The target is a DUF4325 domain-containing protein from Methanosphaera sp. rholeuAM74, and the sequence used may be one domain of it.

Target sequence: MTIELKIVNYLDEYLISDKMAIALFNQIKNISDEKIIFDFTDVKHITPDFATQYVFIRENMAKNIEEINLTEEQKAIFMIAKIEL

The binder is an antibody Fv with a heavy chain (HC) and a light chain (LC), each numbered sequentially. Residues without a chain label belong to the target.

Starting design: VH: DVQLQESGPSLVKPSQTLSLTCSVTGDSSTSGVWSWIRKFPGNRLEYMGYVGYLGSTLYNPSLKSRISITRDTSKNQYYLDLNSVTTEDTATYYCANKNLKYWGQGTLVTVSA VL: DIVLTQSPATLSVTPGNSVSLSCRASQSIIDALHWYQQKSHESPRLLIKAASTRLSGIPSRFSGSGSGTDFTLSINSVETEDFGMYFCQQALIRTLTFGGGTKLEIK

Here is the predicted structure of the unmutated complex.
Amino acid sequence: MTIELKIVNYLDEYLISDKMAIALFNQIKNISDEKIIFDFTDVKHITPDFATQYVFIRENMAKNIEEINLTEEQKAIFMIAKIEL
Amino acid sequence: DVQLQESGPSLVKPSQTLSLTCSVTGDSSTSGVWSWIRKFPGNRLEYMGYVGYLGSTLYNPSLKSRISITRDTSKNQYYLDLNSVTTEDTATYYCANKNLKYWGQGTLVTVSA
Amino acid sequence: DIVLTQSPATLSVTPGNSVSLSCRASQSIIDALHWYQQKSHESPRLLIKAASTRLSGIPSRFSGSGSGTDFTLSINSVETEDFGMYFCQQALIRTLTFGGGTKLEIK
């Protein structure tokens, strides 16, 4: 099954710290759906520190996670994080 | 198809800096994140930290004031410097890729007067 | 910091028997737990990632299970080549931590 979750409902419009990425995944840890779609609508800023921790967790877990509604700037920040990891 | 090899001194005196080199070869060797891990006598493993492709670093807080991990992209080499060592830093030191799938052979460093 | 507690510290087994190794996390790590084997004079070898995903080339007698805080590595019909150290490792927080290890030895 797939569930779609809006990021600002779990965090903030400003995603600035690695601790926020950890908190996100802790909040969704008990979701039984096989696929999670994170909706980044209304997110205003993502820092490299948040993005790197987010990508790290995503790549070290079995659950299928997809991101939607990223701005071009946000896509670039996540791409840089993937390169750094 | 990545190969890693640690090199450096096997004996270091207390209060000195332990300096090791990780040499990386193979396909994708120019991209990725490279880590240092050590294994103490008694089989305890400790993750020391990493350096990323763009030079970002993450260090174990227990080592933060003493550790430096750097890279030379032209040589595909990664370096560990650990300052002010004591006998408690005696361990086998490994370099590895970030997801710890590819490990070097390890090098034993003894800290002794 | 996430502390991983492995038990037992030493497990003696006759080849052919099956064993289970335990790893308990001090807080939930979802399924971000990896298992390693380290034989004498060798580097650690990644066996299982994300609690239950066996890496290519790892014999099917190795399996992993668990989520949250309690994880198990199972070895069905232990072979003589399996003796050595087994470590669990959390991969939720980028400052990775390892369990204290379980020594698997011949009975």

The site is mostly helical. The LC faces a surface that includes Phe25, Gln53, Phe56, Ile57, Asn60 and Met61, while the HC meets the end of the target chain at Ile83, Glu84 and Leu85. All structures and binding effects described here are inferred by computation, not observed.

The first step changes HC Tyr50 to His in CDR-H2, where the tyrosine only grazes Thr52 and Leu85. Predicted affinity is similar to that of the running best, here the starting design, and the substitution is not kept. The histidine makes no stable target contact, which suggests that this position contributes little. Elsewhere, LC His34 gains packing on Asn60 and LC Arg94 loses its salt bridge to Asp49.

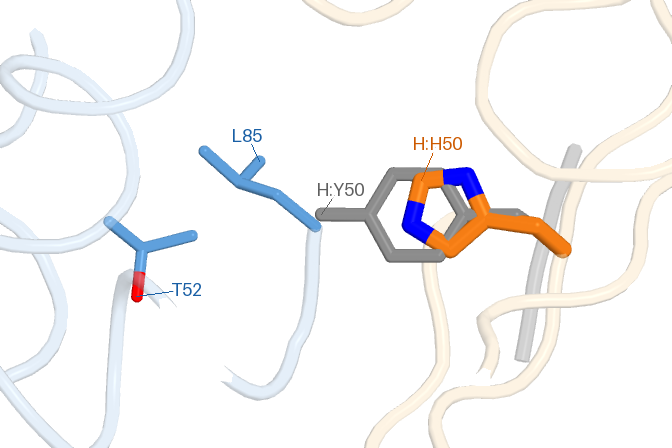
HC Tyr50 to His near Thr52 and Leu85, with the old side chain in gray, the new one in orange and target residues in blue. Only one of the repeated predictions is pictured each time, with dashes for its possible hydrogen bonds; only those that persist from model to model count as bonds in the text.

The next step changes LC Ala91 to His in CDR-L3. The alanine packs against Phe56 and Asn60. The binder's predicted hold on the target is looser, and the alanine stays. The variant cannot be placed on the target with confidence, so its contacts are unknown. A polar ring may be hard to accommodate where a methyl group already reaches the target.

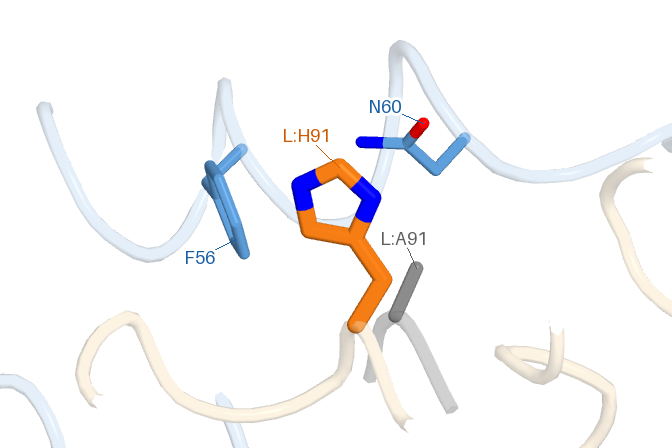
LC Ala91 to His, with Phe56 and Asn60.

LC Asp31 to Tyr, in CDR-L1, replaces a residue that rests on Met61 and hydrogen bonds to the backbone of Ala62. This binder is predicted to underperform the running best by a wide margin and is dropped. No reliable bound arrangement emerges. The much longer tyrosine probably cannot reproduce the aspartate's close approach to the target backbone.

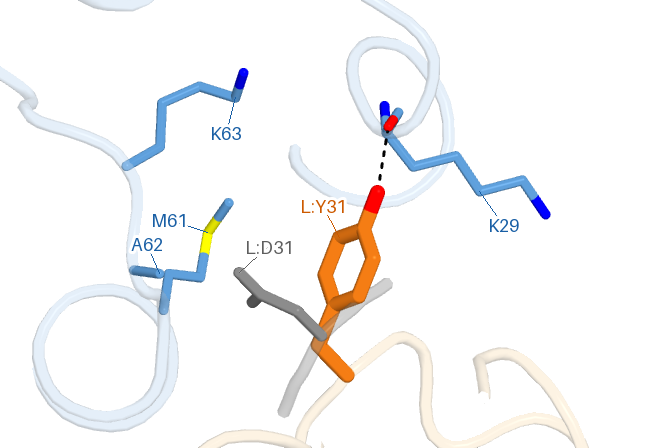
LC Asp31 to Tyr, with Lys29, Met61, Ala62 and Lys63.

HC Leu54 to Met alters a CDR-H2 residue that packs on Glu84 and forms a backbone hydrogen bond with it. The modelled association seems to hold, and the running best is unchanged. Methionine keeps both interactions and also reaches Ile80 and Ile83, while HC Lys98 gains a salt bridge to Glu59. The added contacts bring no evident benefit, perhaps because ordering a flexible side chain offsets the extra packing.

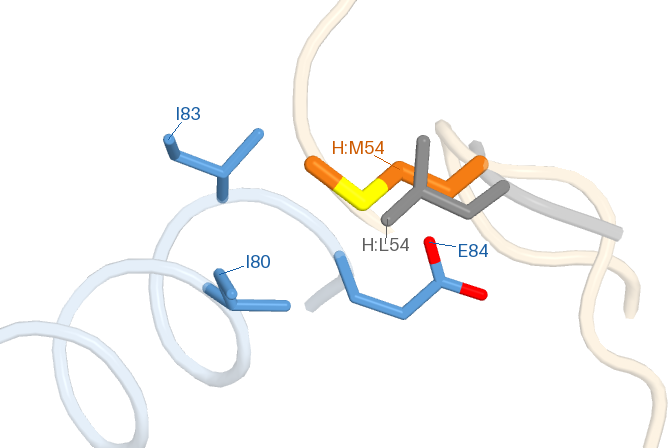
HC Leu54 to Met, with Ile80, Ile83 and Glu84.

LC Ile30 to Phe concerns a CDR-L1 side chain that lies against Phe25, Lys29 and Met61. If tested, the variant is expected to come out far behind the running best, so isoleucine is retained. Its position on the target is too uncertain to assign contacts. Both residues are hydrophobic, so the likely problem is the size and flat shape of the ring.

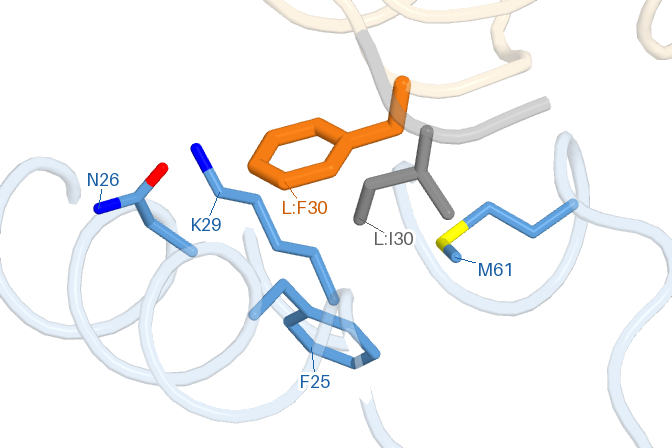
LC Ile30 to Phe, with Phe25, Asn26, Lys29 and Met61.

The following step changes LC Leu92 to Met in CDR-L3. The leucine packs on Ile57 and makes a backbone hydrogen bond with Gln53. Computed affinity is similar to that of the running best, which stays in place. Methionine preserves both contacts, as is reasonable for a nonpolar residue of comparable volume.

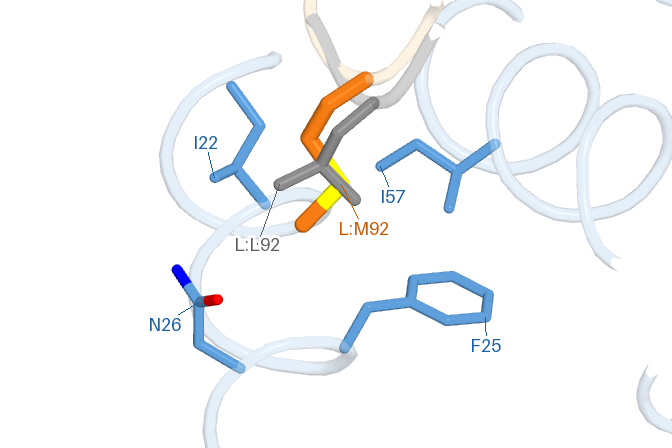
LC Leu92 to Met, with Ile22, Phe25, Asn26 and Ile57.

HC Tyr53 to Lys removes a CDR-H2 ring that rests on Ile83. The predicted hold is neither tighter nor looser, and the substitution is not carried forward. Lysine packs on Ile83 and Glu84, and its backbone hydrogen bonds to that of Glu84. These interactions may compensate for the missing ring, although the new positive charge forms no salt bridge.

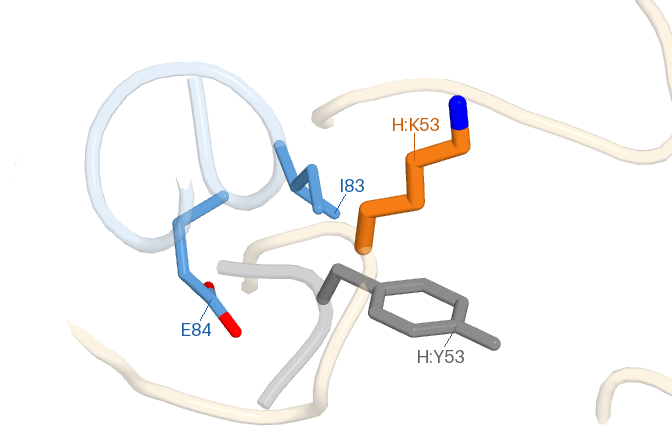
HC Tyr53 to Lys, with Ile83 and Glu84.

LC Ser28 to Gly removes a small CDR-L1 side chain that touches Lys29. This binder is predicted to match the running best, and serine remains. Glycine only brushes Asn26, and LC Arg94 again loses its salt bridge to Asp49. Neither the serine contact nor that salt bridge appears essential.

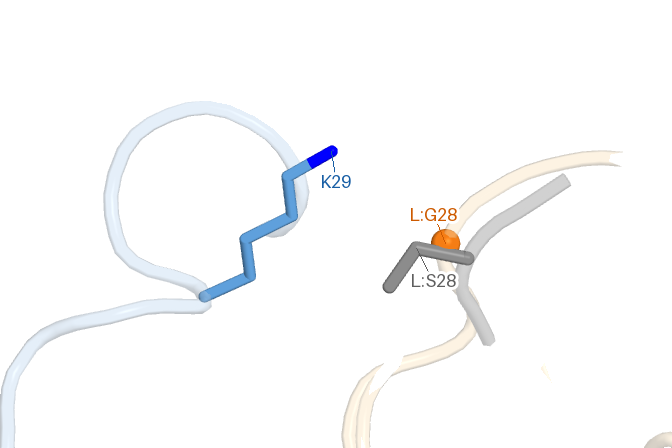
LC Ser28 to Gly, with Lys29.

LC Ala32 to Leu enlarges a CDR-L1 residue that scarcely reaches Asn60. The modelled association seems to improve, and the variant becomes the running best. Leucine packs against Ile57, Asn60 and Met61, and LC Leu92 gains contact with Ile22, although the salt bridge from LC Arg94 to Asp49 is lost. The likely explanation is that leucine fills space left empty by alanine and buries nonpolar target surface.

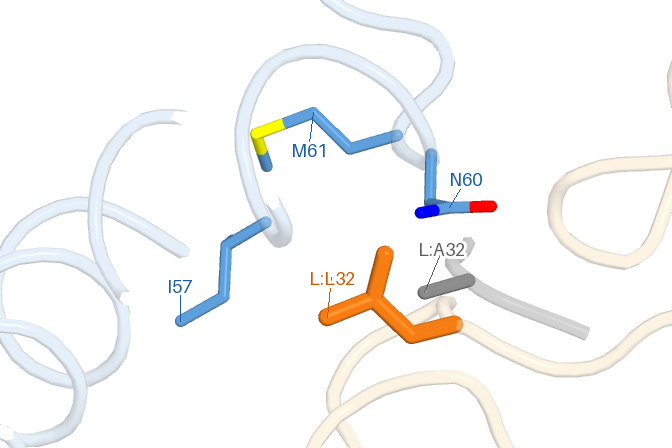
LC Ala32 to Leu, with Ile57, Asn60 and Met61.

The next step combines HC Leu54 to Phe with LC Ala91 to Val. In the running best, the leucine packs on Ile83 and Glu84 and has a backbone hydrogen bond with Glu84, while the alanine touches Asn60. If tested, the pair is expected to come out ahead, and both substitutions are carried forward.

Phenylalanine keeps the leucine's contacts and adds Ile80, and valine packs on both Phe56 and Asn60. HC Tyr53 gains packing and a backbone-to-backbone hydrogen bond with Glu84, and LC Arg94 forms a salt bridge with Asp18. A rigid ring may cover the isoleucines better than methionine does, and valine may fit where histidine seems not to. Neither substitution is tried alone, so the gain cannot be assigned to either.

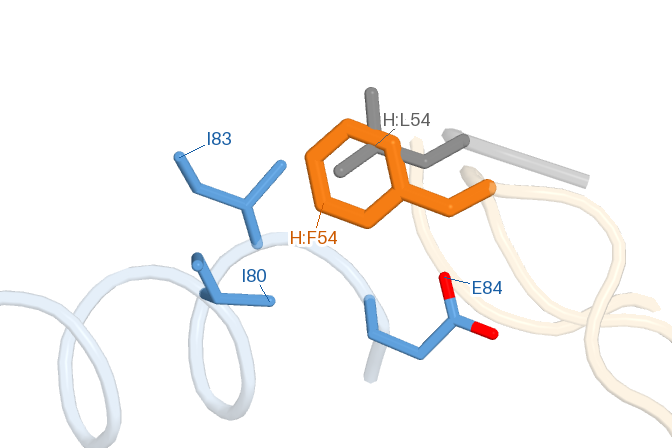
HC Leu54 to Phe, with Ile80, Ile83 and Glu84.

LC Leu92 to Met is then applied to this new background, where the leucine packs on both Ile22 and Ile57 and keeps its backbone hydrogen bond with Gln53. Predicted affinity is similar to that of the running best, and leucine is retained. Methionine preserves the hydrogen bond but not the packing, and LC His34 loses its hydrogen bond to Asn60. Both results at this position suggest that the backbone interaction matters more than the choice between these side chains.

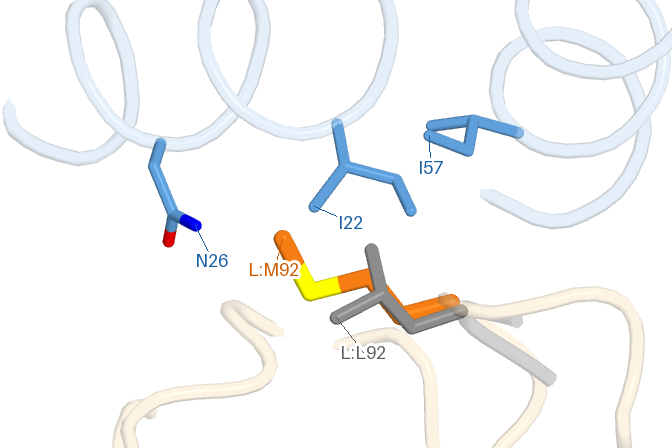
LC Leu92 to Met, with Ile22, Asn26 and Ile57.

HC Tyr53 to Met replaces a residue that now packs on Ile83 and Glu84 and engages Glu84 through backbone hydrogen bonds. The predicted hold is looser, so tyrosine stays. Methionine retains only the Ile83 contact. HC Val33 gains packing on Glu84, but HC Phe54 leaves Ile80, and backbone hydrogen bonds are lost between HC Ser56 and Glu84 and between LC Asp31 and Ala62. Since lysine is tolerated in the earlier background and does bond to Glu84, the cause may be a shift in the loop more than a strict need for a ring.

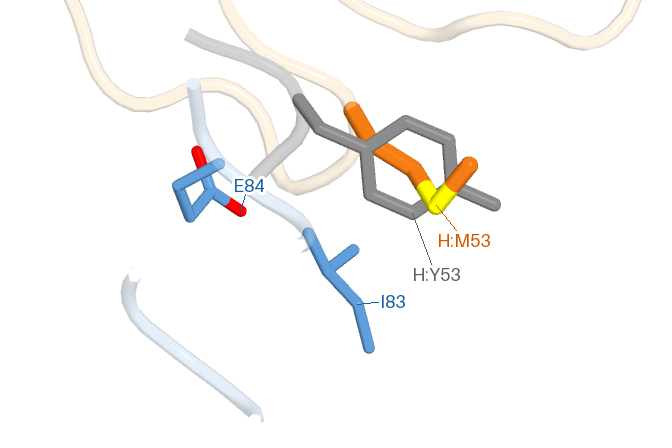
HC Tyr53 to Met, with Ile83 and Glu84.

HC Val33 to Phe, in CDR-H1, is paired with LC Val91 to Tyr. The HC valine touches Leu85, and the LC valine touches Phe56 and Asn60. This binder is predicted to underperform the running best, and neither substitution is kept. Both rings preserve the old contacts, HC Phe33 also reaches Phe56, and LC Ser28 gains a hydrogen bond to Lys29. However, LC Asp31 and LC His34 lose their hydrogen bonds to Ala62 and Asn60, and LC Ala50 leaves Met61. Crowding around Phe56 may displace the LC, though the effects of the two rings cannot be separated.

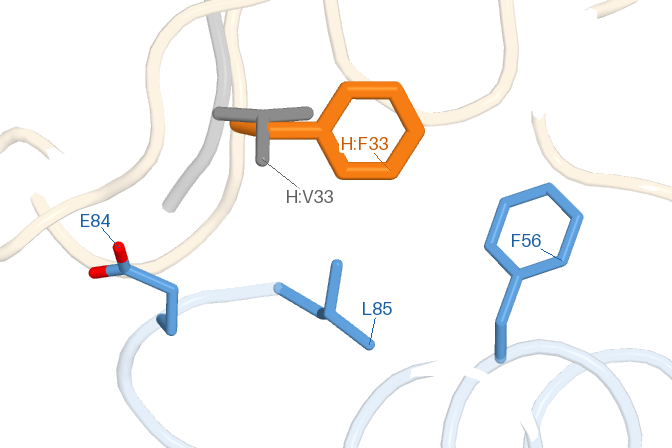
HC Val33 to Phe, with Phe56, Glu84 and Leu85.

LC Ile93 to Glu changes a CDR-L3 residue that has only marginal contact with Ile22, Gln53 and Phe56. The modelled association seems to improve, and the variant becomes the running best. Glutamate lies just as loosely against the same residues, so the contacts do not explain the gain. A charged side chain may simply suit a position that buries little against the target.

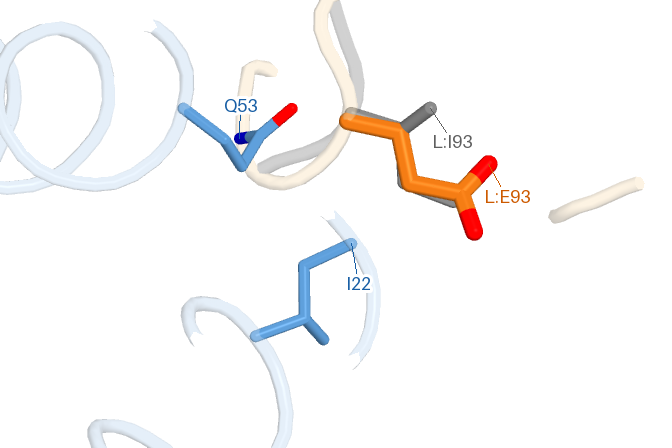
LC Ile93 to Glu, with Ile22 and Gln53.

HC Phe54 to Arg replaces the ring that packs on Ile80, Ile83 and Glu84, at a position that also makes a backbone hydrogen bond with Glu84. If tested, the variant is expected to come out behind the running best, and phenylalanine is retained. Arginine still touches Ile80 and Glu84 but leaves Ile83 and forms no salt bridge. HC Val33 gains packing on Glu84, while the backbone hydrogen bonds to Glu84 at HC positions 53, 54 and 56 disappear. A charged group probably suits the isoleucines poorly and unsettles the loop.

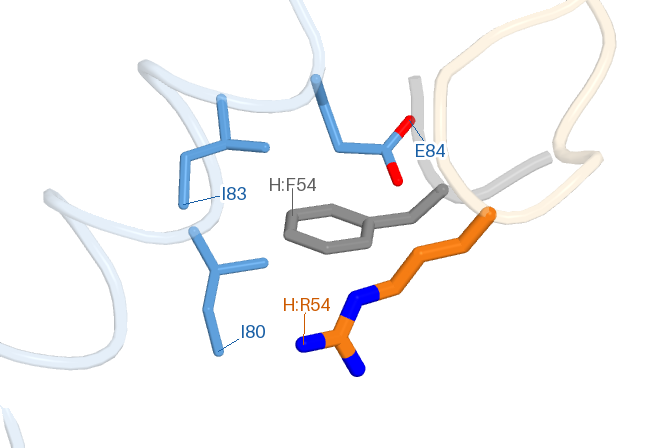
HC Phe54 to Arg, with Ile80, Ile83 and Glu84.

The best design overall carries HC Leu54 to Phe, LC Ala32 to Leu, LC Ala91 to Val and LC Ile93 to Glu. It is predicted to bind far better than the starting design, and its modelled interface is of moderate confidence.

Final design: VH: DVQLQESGPSLVKPSQTLSLTCSVTGDSSTSGVWSWIRKFPGNRLEYMGYVGYFGSTLYNPSLKSRISITRDTSKNQYYLDLNSVTTEDTATYYCANKNLKYWGQGTLVTVSA VL: DIVLTQSPATLSVTPGNSVSLSCRASQSIIDLLHWYQQKSHESPRLLIKAASTRLSGIPSRFSGSGSGTDFTLSINSVETEDFGMYFCQQVLERTLTFGGGTKLEIK

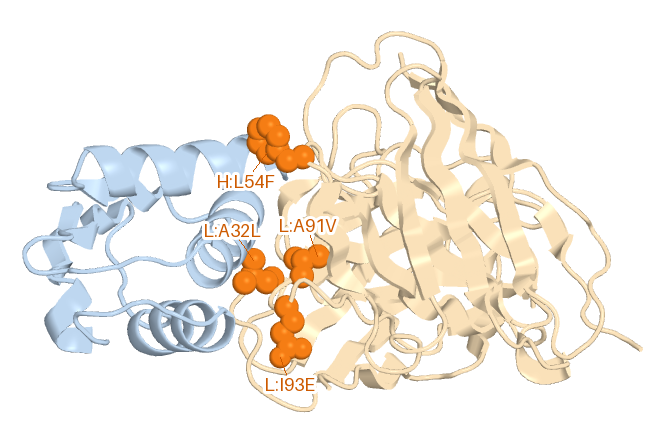
The whole final complex, with the target in pale blue, the binder in pale orange and side chains that differ from the start as orange spheres.

For this target, the predictions favor aliphatic LC side chains fitted to the helical surface: isoleucine at 30 against Phe25 and Lys29, leucine at 32 against Ile57, Asn60 and Met61, and a small residue such as valine at 91 against Phe56. LC position 92 accepts leucine or methionine, and glutamate is preferred to isoleucine at 93. The favored polar contacts join LC Asp31 to the Ala62 backbone, LC His34 to Asn60, and LC Arg94 to Asp18 and Gln53. On the HC, the predictions favor tyrosine at 53 and a nonpolar residue such as phenylalanine at 54, covering Ile80 and Ile83 while the loop keeps its backbone hydrogen bonds with Glu84. They argue against rings at LC positions 30, 31 and 91, including the pairing of LC Tyr91 with HC Phe33, and against methionine at HC position 53 or arginine at HC position 54.